Student: The target is the bacteriocin immunity protein from Lactiplantibacillus: MDEEAEYFFQLIDQAYAENLENQPSGYKKCLLKAATDLCNGKSVIKVATDIYLTCQKDCIVPMGLPPKNRMLHGFIHDKLKSLSQKELRNLNIGHGLIATHFTFGPFL

The starting nanobody, numbered sequentially along its chain, is: QLQLVESGGGLVQAGGSLRLSCTASGRTRRMGWFRQGPGKEREFVALIMMRTKNLYYADSVKGRFTISRDNAKNTLYLQMNSLKSEDTAVYYCAALSPRSSSSKLFDYWGKGTRVTVSS

Predicted structure:
Amino acid sequence: MDEEAEYFFQLIDQAYAENLENQPSGYKKCLLKAATDLCNGKSVIKVATDIYLTCQKDCIVPMGLPPKNRMLHGFIHDKLKSLSQKELRNLNIGHGLIATHFTFGPFL
Amino acid sequence: QLQLVESGGGLVQAGGSLRLSCTASGRTRRMGWFRQGPGKEREFVALIMMRTKNLYYADSVKGRFTISRDNAKNTLYLQMNSLKSEDTAVYYCAALSPRSSSSKLFDYWGKGTRVTVSS
């Protein structure tokens, strides 16, 4: 596991350990799976995409996220924002989804 | 300077069970198990985060393997049930020390213990 993947794993584990009672129950399960996927060798980009799409579908409450979760979503936002249009299409991410989600959490 | 001593490997028939042990010489922030099968790269099996007590399992072993720890003995266990021929590998204990500044997931490794699952 490279340095970026290790940092991402630590962000996810710390975020998982925070109080998430104000979030959908699927969010905590998503974080557990994401950390596990990194340990199984899944790429940082793919795991960040998985968290991003799960948050979209499960309607997480961004203003209620604790500090480690905010740091996690800042990392995810920065990672996905750097992707080219071809990379976004290959990950099944719509252009409008990236623009919409990059105004939540990390820009506040 | 952290030392890891593994034990419990051996020959077992498919469907059988085996328990691996790993004793650490000091405190750890993270401990886990990896394995390397014949002709394969080393792969993740399971780990435990000491502070959060979160457990993580590879998909291939989830539901069959259980990781646990005896804090008093600084000993990590891997209970392996419903063993398959695909579980044949050298199993390595790994740890991250509390003072590590390394970017690695683990910075200390045991010598490994061999598990052979016969059909």

Tutor: All the structures and binding effects here are computational predictions, with no experimental measurements behind them.

Student: What does Tyr56Phe + Ser103Phe do to the nanobody?

Tutor: Computed binding goes down, so the starting design remains the baseline. Binder Tyr56, at the end of CDR2, rests against the target's Phe9, Leu32 and Ala35 and hydrogen-bonds to its Asp13. Phenylalanine keeps the packing but has no hydroxyl for that bond. In CDR3, position 103 touches target Glu3 as either serine or phenylalanine. The lost hydrogen bond is a plausible cause, though the two edits cannot be separated.

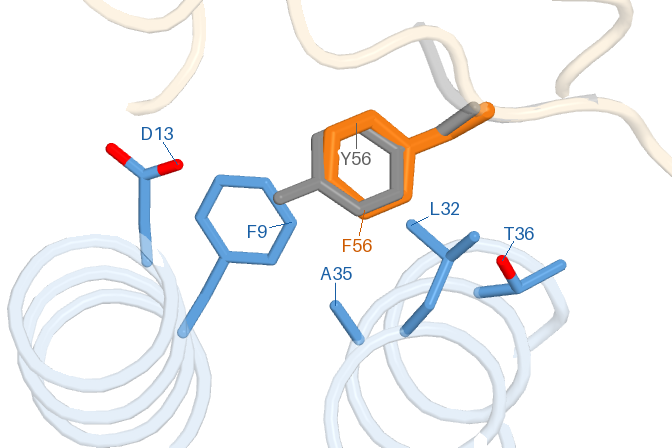
Tyr56Phe, with the old side chain in gray, the new one in orange, and target Phe9, Asp13, Leu32 and Ala35 in blue. Each close-up shows one of several predicted models, with close polar atoms joined by dashes; a bond that most other predictions lack is treated as absent in the text.

Student: How about Thr52Arg?

Tutor: This mutant is a poorer predicted binder. Thr52, in the binder's CDR2, sits against target Asp13, and arginine turns that contact into a salt bridge. A long, flexible, charged side chain is costly to immobilize and strip of water, which may outweigh the attraction where a compact threonine already fits.

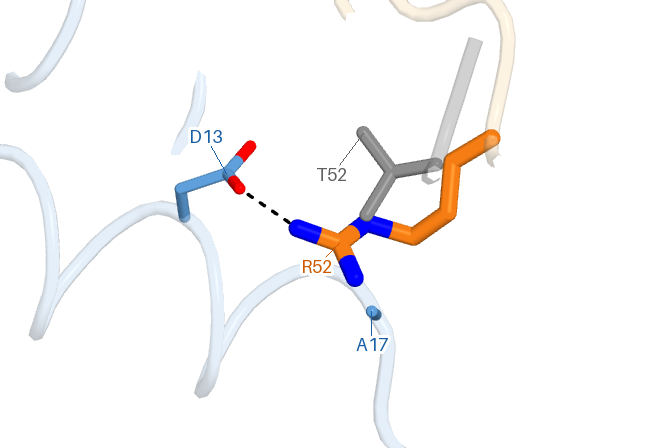
Thr52Arg beside target Asp13 and Ala17.

Student: What happens with Met49Phe + Tyr56Arg?

Tutor: The modelled interface deteriorates sharply. In the baseline, both binder residues touch target Phe9 and Asp13, but the mutant cannot be placed reliably, so its contacts are unknown. A rigid ring may fit less well than pliable methionine, and arginine brings charge to a largely nonpolar patch. Either edit could be responsible.

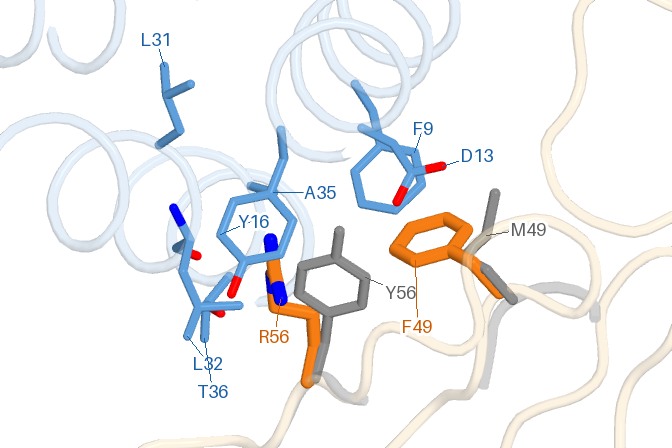
Met49Phe + Tyr56Arg laid onto the baseline pose, with target Phe9, Asp13, Tyr16, Leu32 and Ala35.

Student: And Thr52Lys?

Tutor: It is strongly disfavored by the calculation. Threonine's contact with target Asp13 gives way to an uncertain binding arrangement, leaving no lysine contacts to interpret. Together with the arginine result, this suggests that binder position 52 is ill suited to long, positive side chains, despite the neighboring acid.

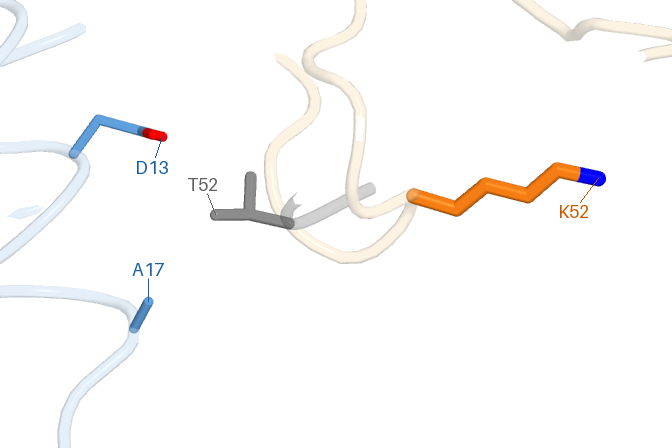
Thr52Lys superimposed on the baseline pose, near target Asp13 and Ala17.

Student: Where does Asn54Met + Tyr56Lys lead?

Tutor: Computed binding drops steeply. The binder's Asn54, also in CDR2, hydrogen-bonds to target Asp13 and leans on target Tyr16. Methionine cannot supply that side-chain bond, while lysine gives up the ring and hydroxyl of binder Tyr56. No dependable complex emerges, perhaps because Asp13 loses two established partners at once.

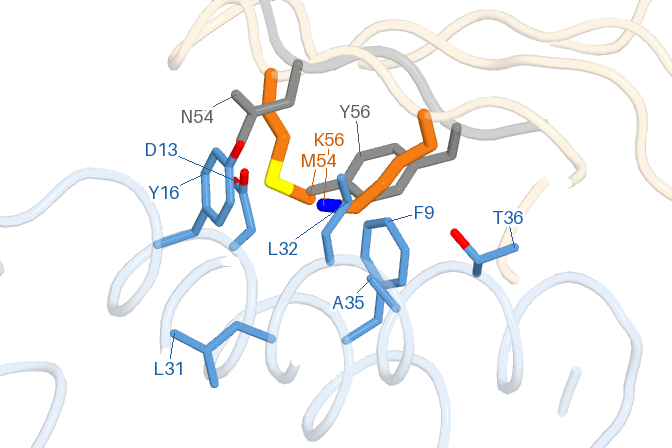
Asn54Met + Tyr56Lys among target Phe9, Asp13, Tyr16, Leu32 and Ala35.

Student: What about the single edit Tyr56Pro?

Tutor: It is expected to reduce affinity greatly, and the nanobody has no convincing position on the target. Proline offers neither tyrosine's broad surface for target Phe9, Leu32 and Ala35 nor its hydroxyl for Asp13. It also restricts the backbone, so the damage could involve the binder's local shape as well.

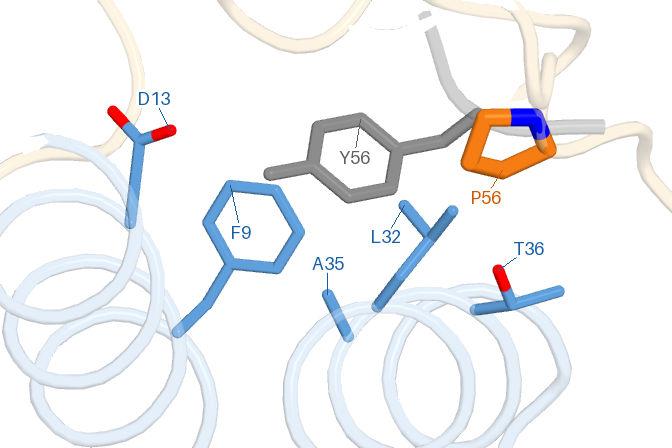
Tyr56Pro facing target Phe9, Asp13, Leu32 and Ala35.

Student: How does Met49Ala + Tyr56Lys fare?

Tutor: It is a far poorer predicted binder. Alanine removes most of the side chain that lies against target Phe9 and Asp13, and lysine again replaces the binder's aromatic ring with a flexible, charged chain. Lost packing is a reasonable inference, but the mutant's placement is too uncertain to show it.

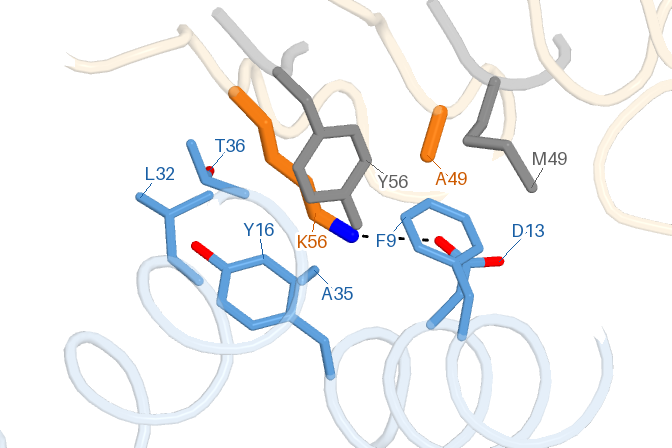
Met49Ala + Tyr56Lys with target Phe9, Asp13, Tyr16, Leu32 and Ala35.

Student: What does Arg51Glu do?

Tutor: Computed binding goes up, and this mutant becomes the baseline. Neither arginine nor glutamate at this CDR2 position makes a lasting contact with the target, so the contacts do not explain the gain. Reversing one charge might ease repulsion among the many basic residues in the binder's loops, but that is conjecture.

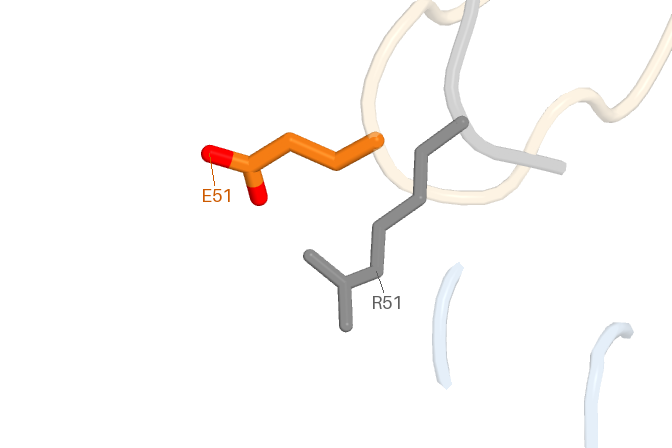
Arg51Glu, with no target residue near enough to draw.

Student: With Glu51 carried forward, what comes of Met31Ile + Ser101Thr?

Tutor: The modelled interface improves, and both edits join the baseline. Position 31 at the end of CDR1 and position 101 in CDR3 lack stable target contacts before and after. Elsewhere, binder Arg29 gains a salt bridge to target Glu6, binder Phe44 a backbone hydrogen bond to target Asn40, and binder Tyr56 a contact with target Tyr16. Binder Leu105 loses its contact with target Met1. Both new side chains branch near the backbone and may subtly reposition the loops, although neither can be credited alone.

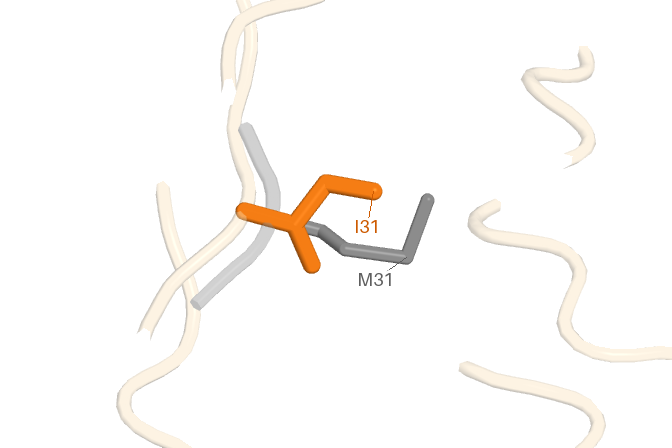
Met31Ile, with no target residue within drawing range.

Student: On that baseline, how does Arg29Tyr do?

Tutor: The calculation disfavors it heavily. Arg29 in the binder's CDR1 pairs with target Glu6, whereas tyrosine finds no steady partner. Binder Leu96 also loses touch with Glu6, and binder Leu105 with target Leu38. A neutral ring cannot replace the charge pair, and the disturbance appears to spread into CDR3.

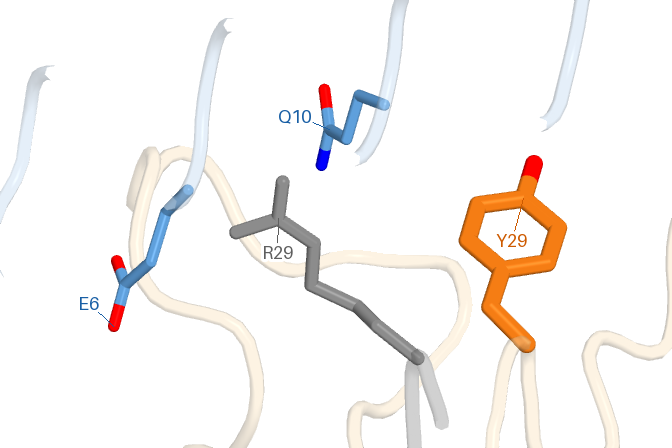
Arg29Tyr near target Glu6 and Gln10.

Student: And Arg29Ser + Arg30Val?

Tutor: That pair is expected to reduce affinity. Both binder arginines form salt bridges with target Glu6, and Arg30 also lies against target Phe9. Neither short replacement holds a contact. The nanobody shifts, so its Phe44 loses target Thr36 and Asn40, and its Tyr56 loses target Tyr16. Binder Leu105 gains a backbone hydrogen bond to Glu6 and a contact with target Gln10, apparently too little to compensate.

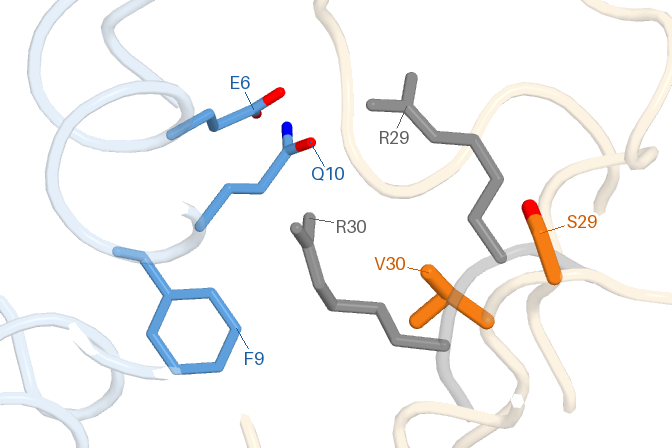
Arg29Ser + Arg30Val with target Glu6, Phe9 and Gln10.

Student: What is the result of Leu47Tyr + Leu105Ile?

Tutor: Computed binding falls a long way, with no trustworthy model of the bound mutant. Binder Leu47, at the start of CDR2, touches target Phe9, while Leu105 in CDR3 nestles among the target's Glu6, Phe9, Leu38 and Cys39. Tyrosine is bulkier and more polar than leucine, and isoleucine branches closer to the backbone. Either could spoil the fit against these helices.

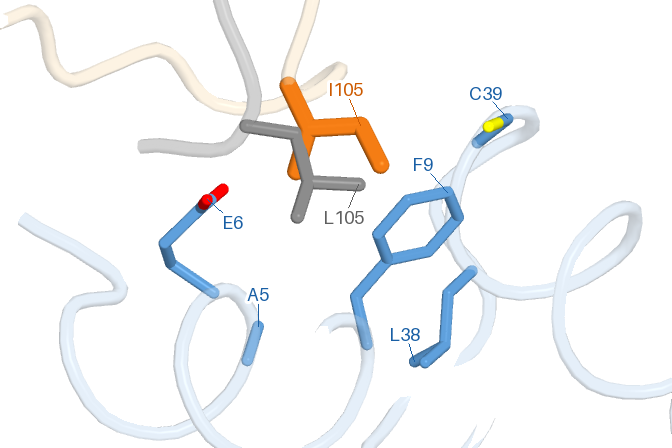
Leu105Ile among target Ala5, Glu6, Phe9, Leu38 and Cys39.

Student: How does Arg29Asn compare with the baseline?

Tutor: It makes a poorer predicted binder. Asparagine loses the salt bridge to target Glu6 and forms no lasting contact in its place. Binder Leu47, Leu96 and Leu105 also part from target Phe9, Glu6 and Cys39, respectively. Along with the tyrosine and serine mutants, this suggests that position 29 needs arginine's reach and charge, beyond mere polarity.

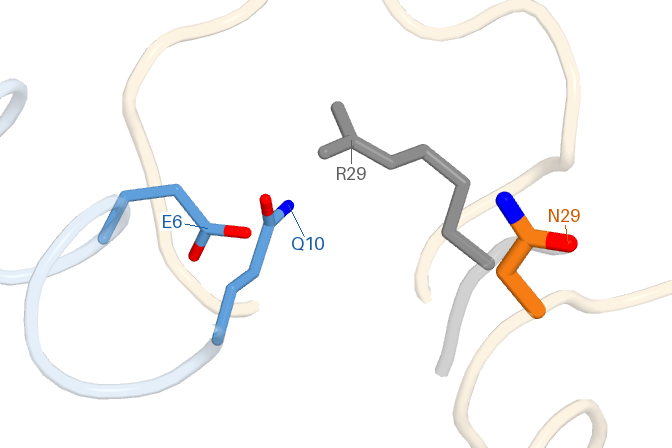
Arg29Asn beside target Glu6 and Gln10.

Student: What about Ser97Ala?

Tutor: Computed binding is essentially unchanged, and the baseline keeps serine. Neither side chain at this CDR3 position engages the target consistently, so the hydroxyl seems to matter little.

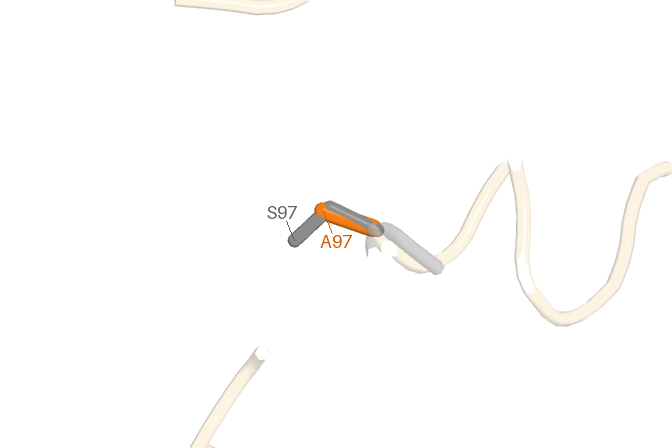
Ser97Ala, with no target residue close enough to show.

Student: And next door, Leu96Val?

Tutor: Predicted affinity stays about level, so the edit is not kept. Binder Leu96 touches target Glu6, while the shorter valine does not do so steadily, and the contact between binder Leu47 and target Phe9 also disappears. Those contacts seem to contribute little here.

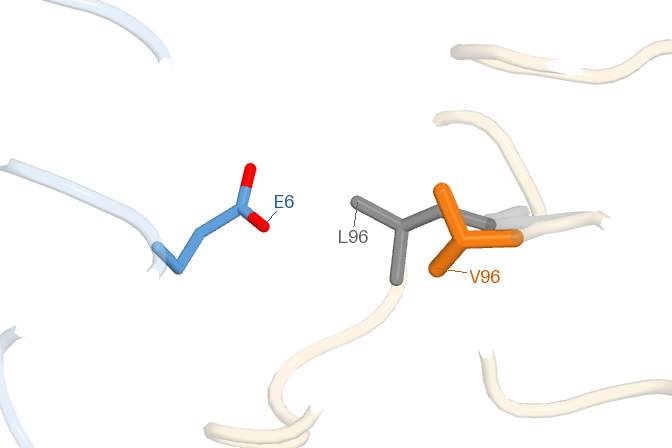
Leu96Val near target Glu6.

Student: What does Met50Lys + Arg99Gly give?

Tutor: The calculation shows no real preference, and the baseline stands. Position 50 in CDR2 and position 99 in CDR3 make no persistent target contacts in either form. That may be why such substantial chemical changes are tolerated, although opposing effects could also cancel.

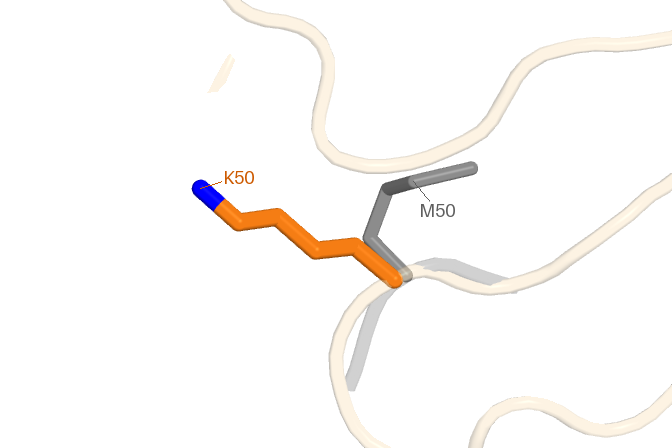
Met50Lys, with no target residue near enough to include.

Student: How does Leu96Lys turn out?

Tutor: It is expected to enhance affinity and enters the baseline. Like leucine, the binder's new lysine rests against target Glu6. Its long hydrocarbon stem can preserve that contact while its positive tip may complement the acidic surroundings. No salt bridge is modelled for it, however, so the electrostatic explanation is an inference.

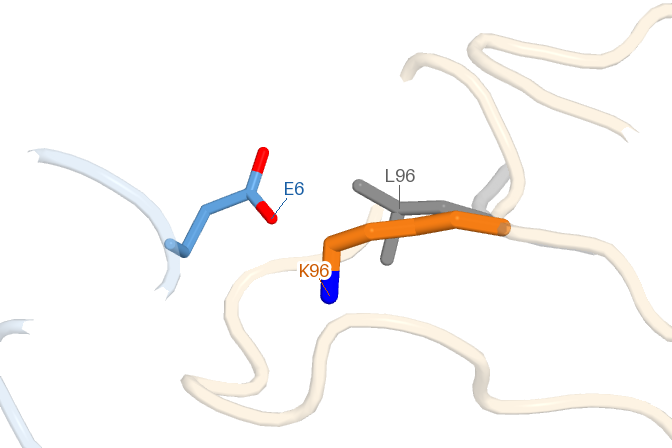
Leu96Lys beside target Glu6.

Student: With Lys96 in place, what does Tyr56Arg do alone?

Tutor: The modelled interface deteriorates severely, so tyrosine stays. Arginine trades the hydrogen bond to target Asp13 for a salt bridge and still touches target Tyr16 and Leu32, but loses tyrosine's packing against Asp13 and Ala35. Taken together, the mutants at this position suggest that the site prefers a ring for its nonpolar surface combined with a hydroxyl for Asp13.

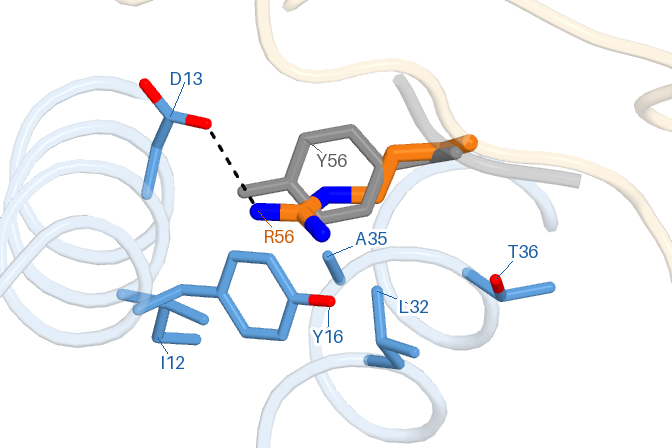
Tyr56Arg among target Ile12, Asp13, Tyr16, Leu32 and Ala35.

Student: Which design is best overall?

Tutor: The one carrying Met31Ile + Arg51Glu + Leu96Lys + Ser101Thr is a far better predicted binder than the start, with a confidently modelled interface. Its sequence is: QLQLVESGGGLVQAGGSLRLSCTASGRTRRIGWFRQGPGKEREFVALIMMETKNLYYADSVKGRFTISRDNAKNTLYLQMNSLKSEDTAVYYCAAKSPRSTSSKLFDYWGKGTRVTVSS

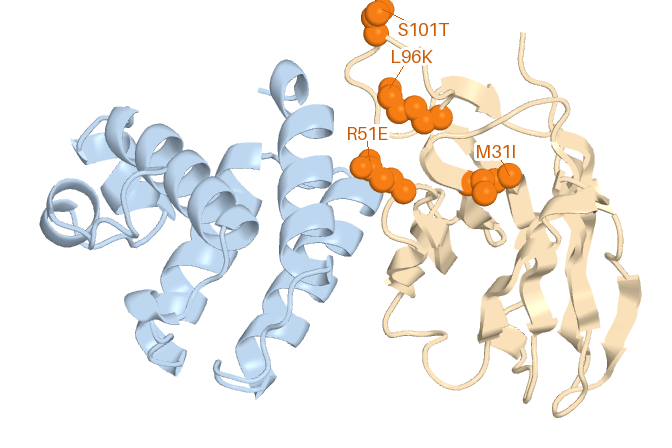
The whole final complex, with the target in pale blue, the binder in pale orange, and side chains that differ from the start as orange spheres.

Student: So what does this target want from a binder?

Tutor: The predictions favor different treatment for two acidic residues on its helical face. Target Glu6 suits long, positive side chains, with salt bridges from binder Arg29 and Arg30 and with Lys96 alongside. Target Asp13 suits neutral hydrogen-bond donors, supplied in the final model by binder Thr52, Asn54 and Tyr56.

Around these, the models favor well-fitted nonpolar surfaces. The ring of binder Tyr56 covers target Tyr16, Leu32 and Ala35. Binder Leu47, Met49 and Leu105 gather around target Phe9, and binder Phe34, Phe44 and Leu105 meet target Cys39. Away from direct contact, Glu51 and the pair Ile31 and Thr101 are favored in the binder for less certain reasons.

The calculations argue against removing the charge at binder position 29, replacing Tyr56, or swapping Leu47 and Leu105 together for tyrosine and isoleucine. They also disfavor arginine or lysine at 52 or 56, where even a new salt bridge to target Asp13 comes with weaker computed binding.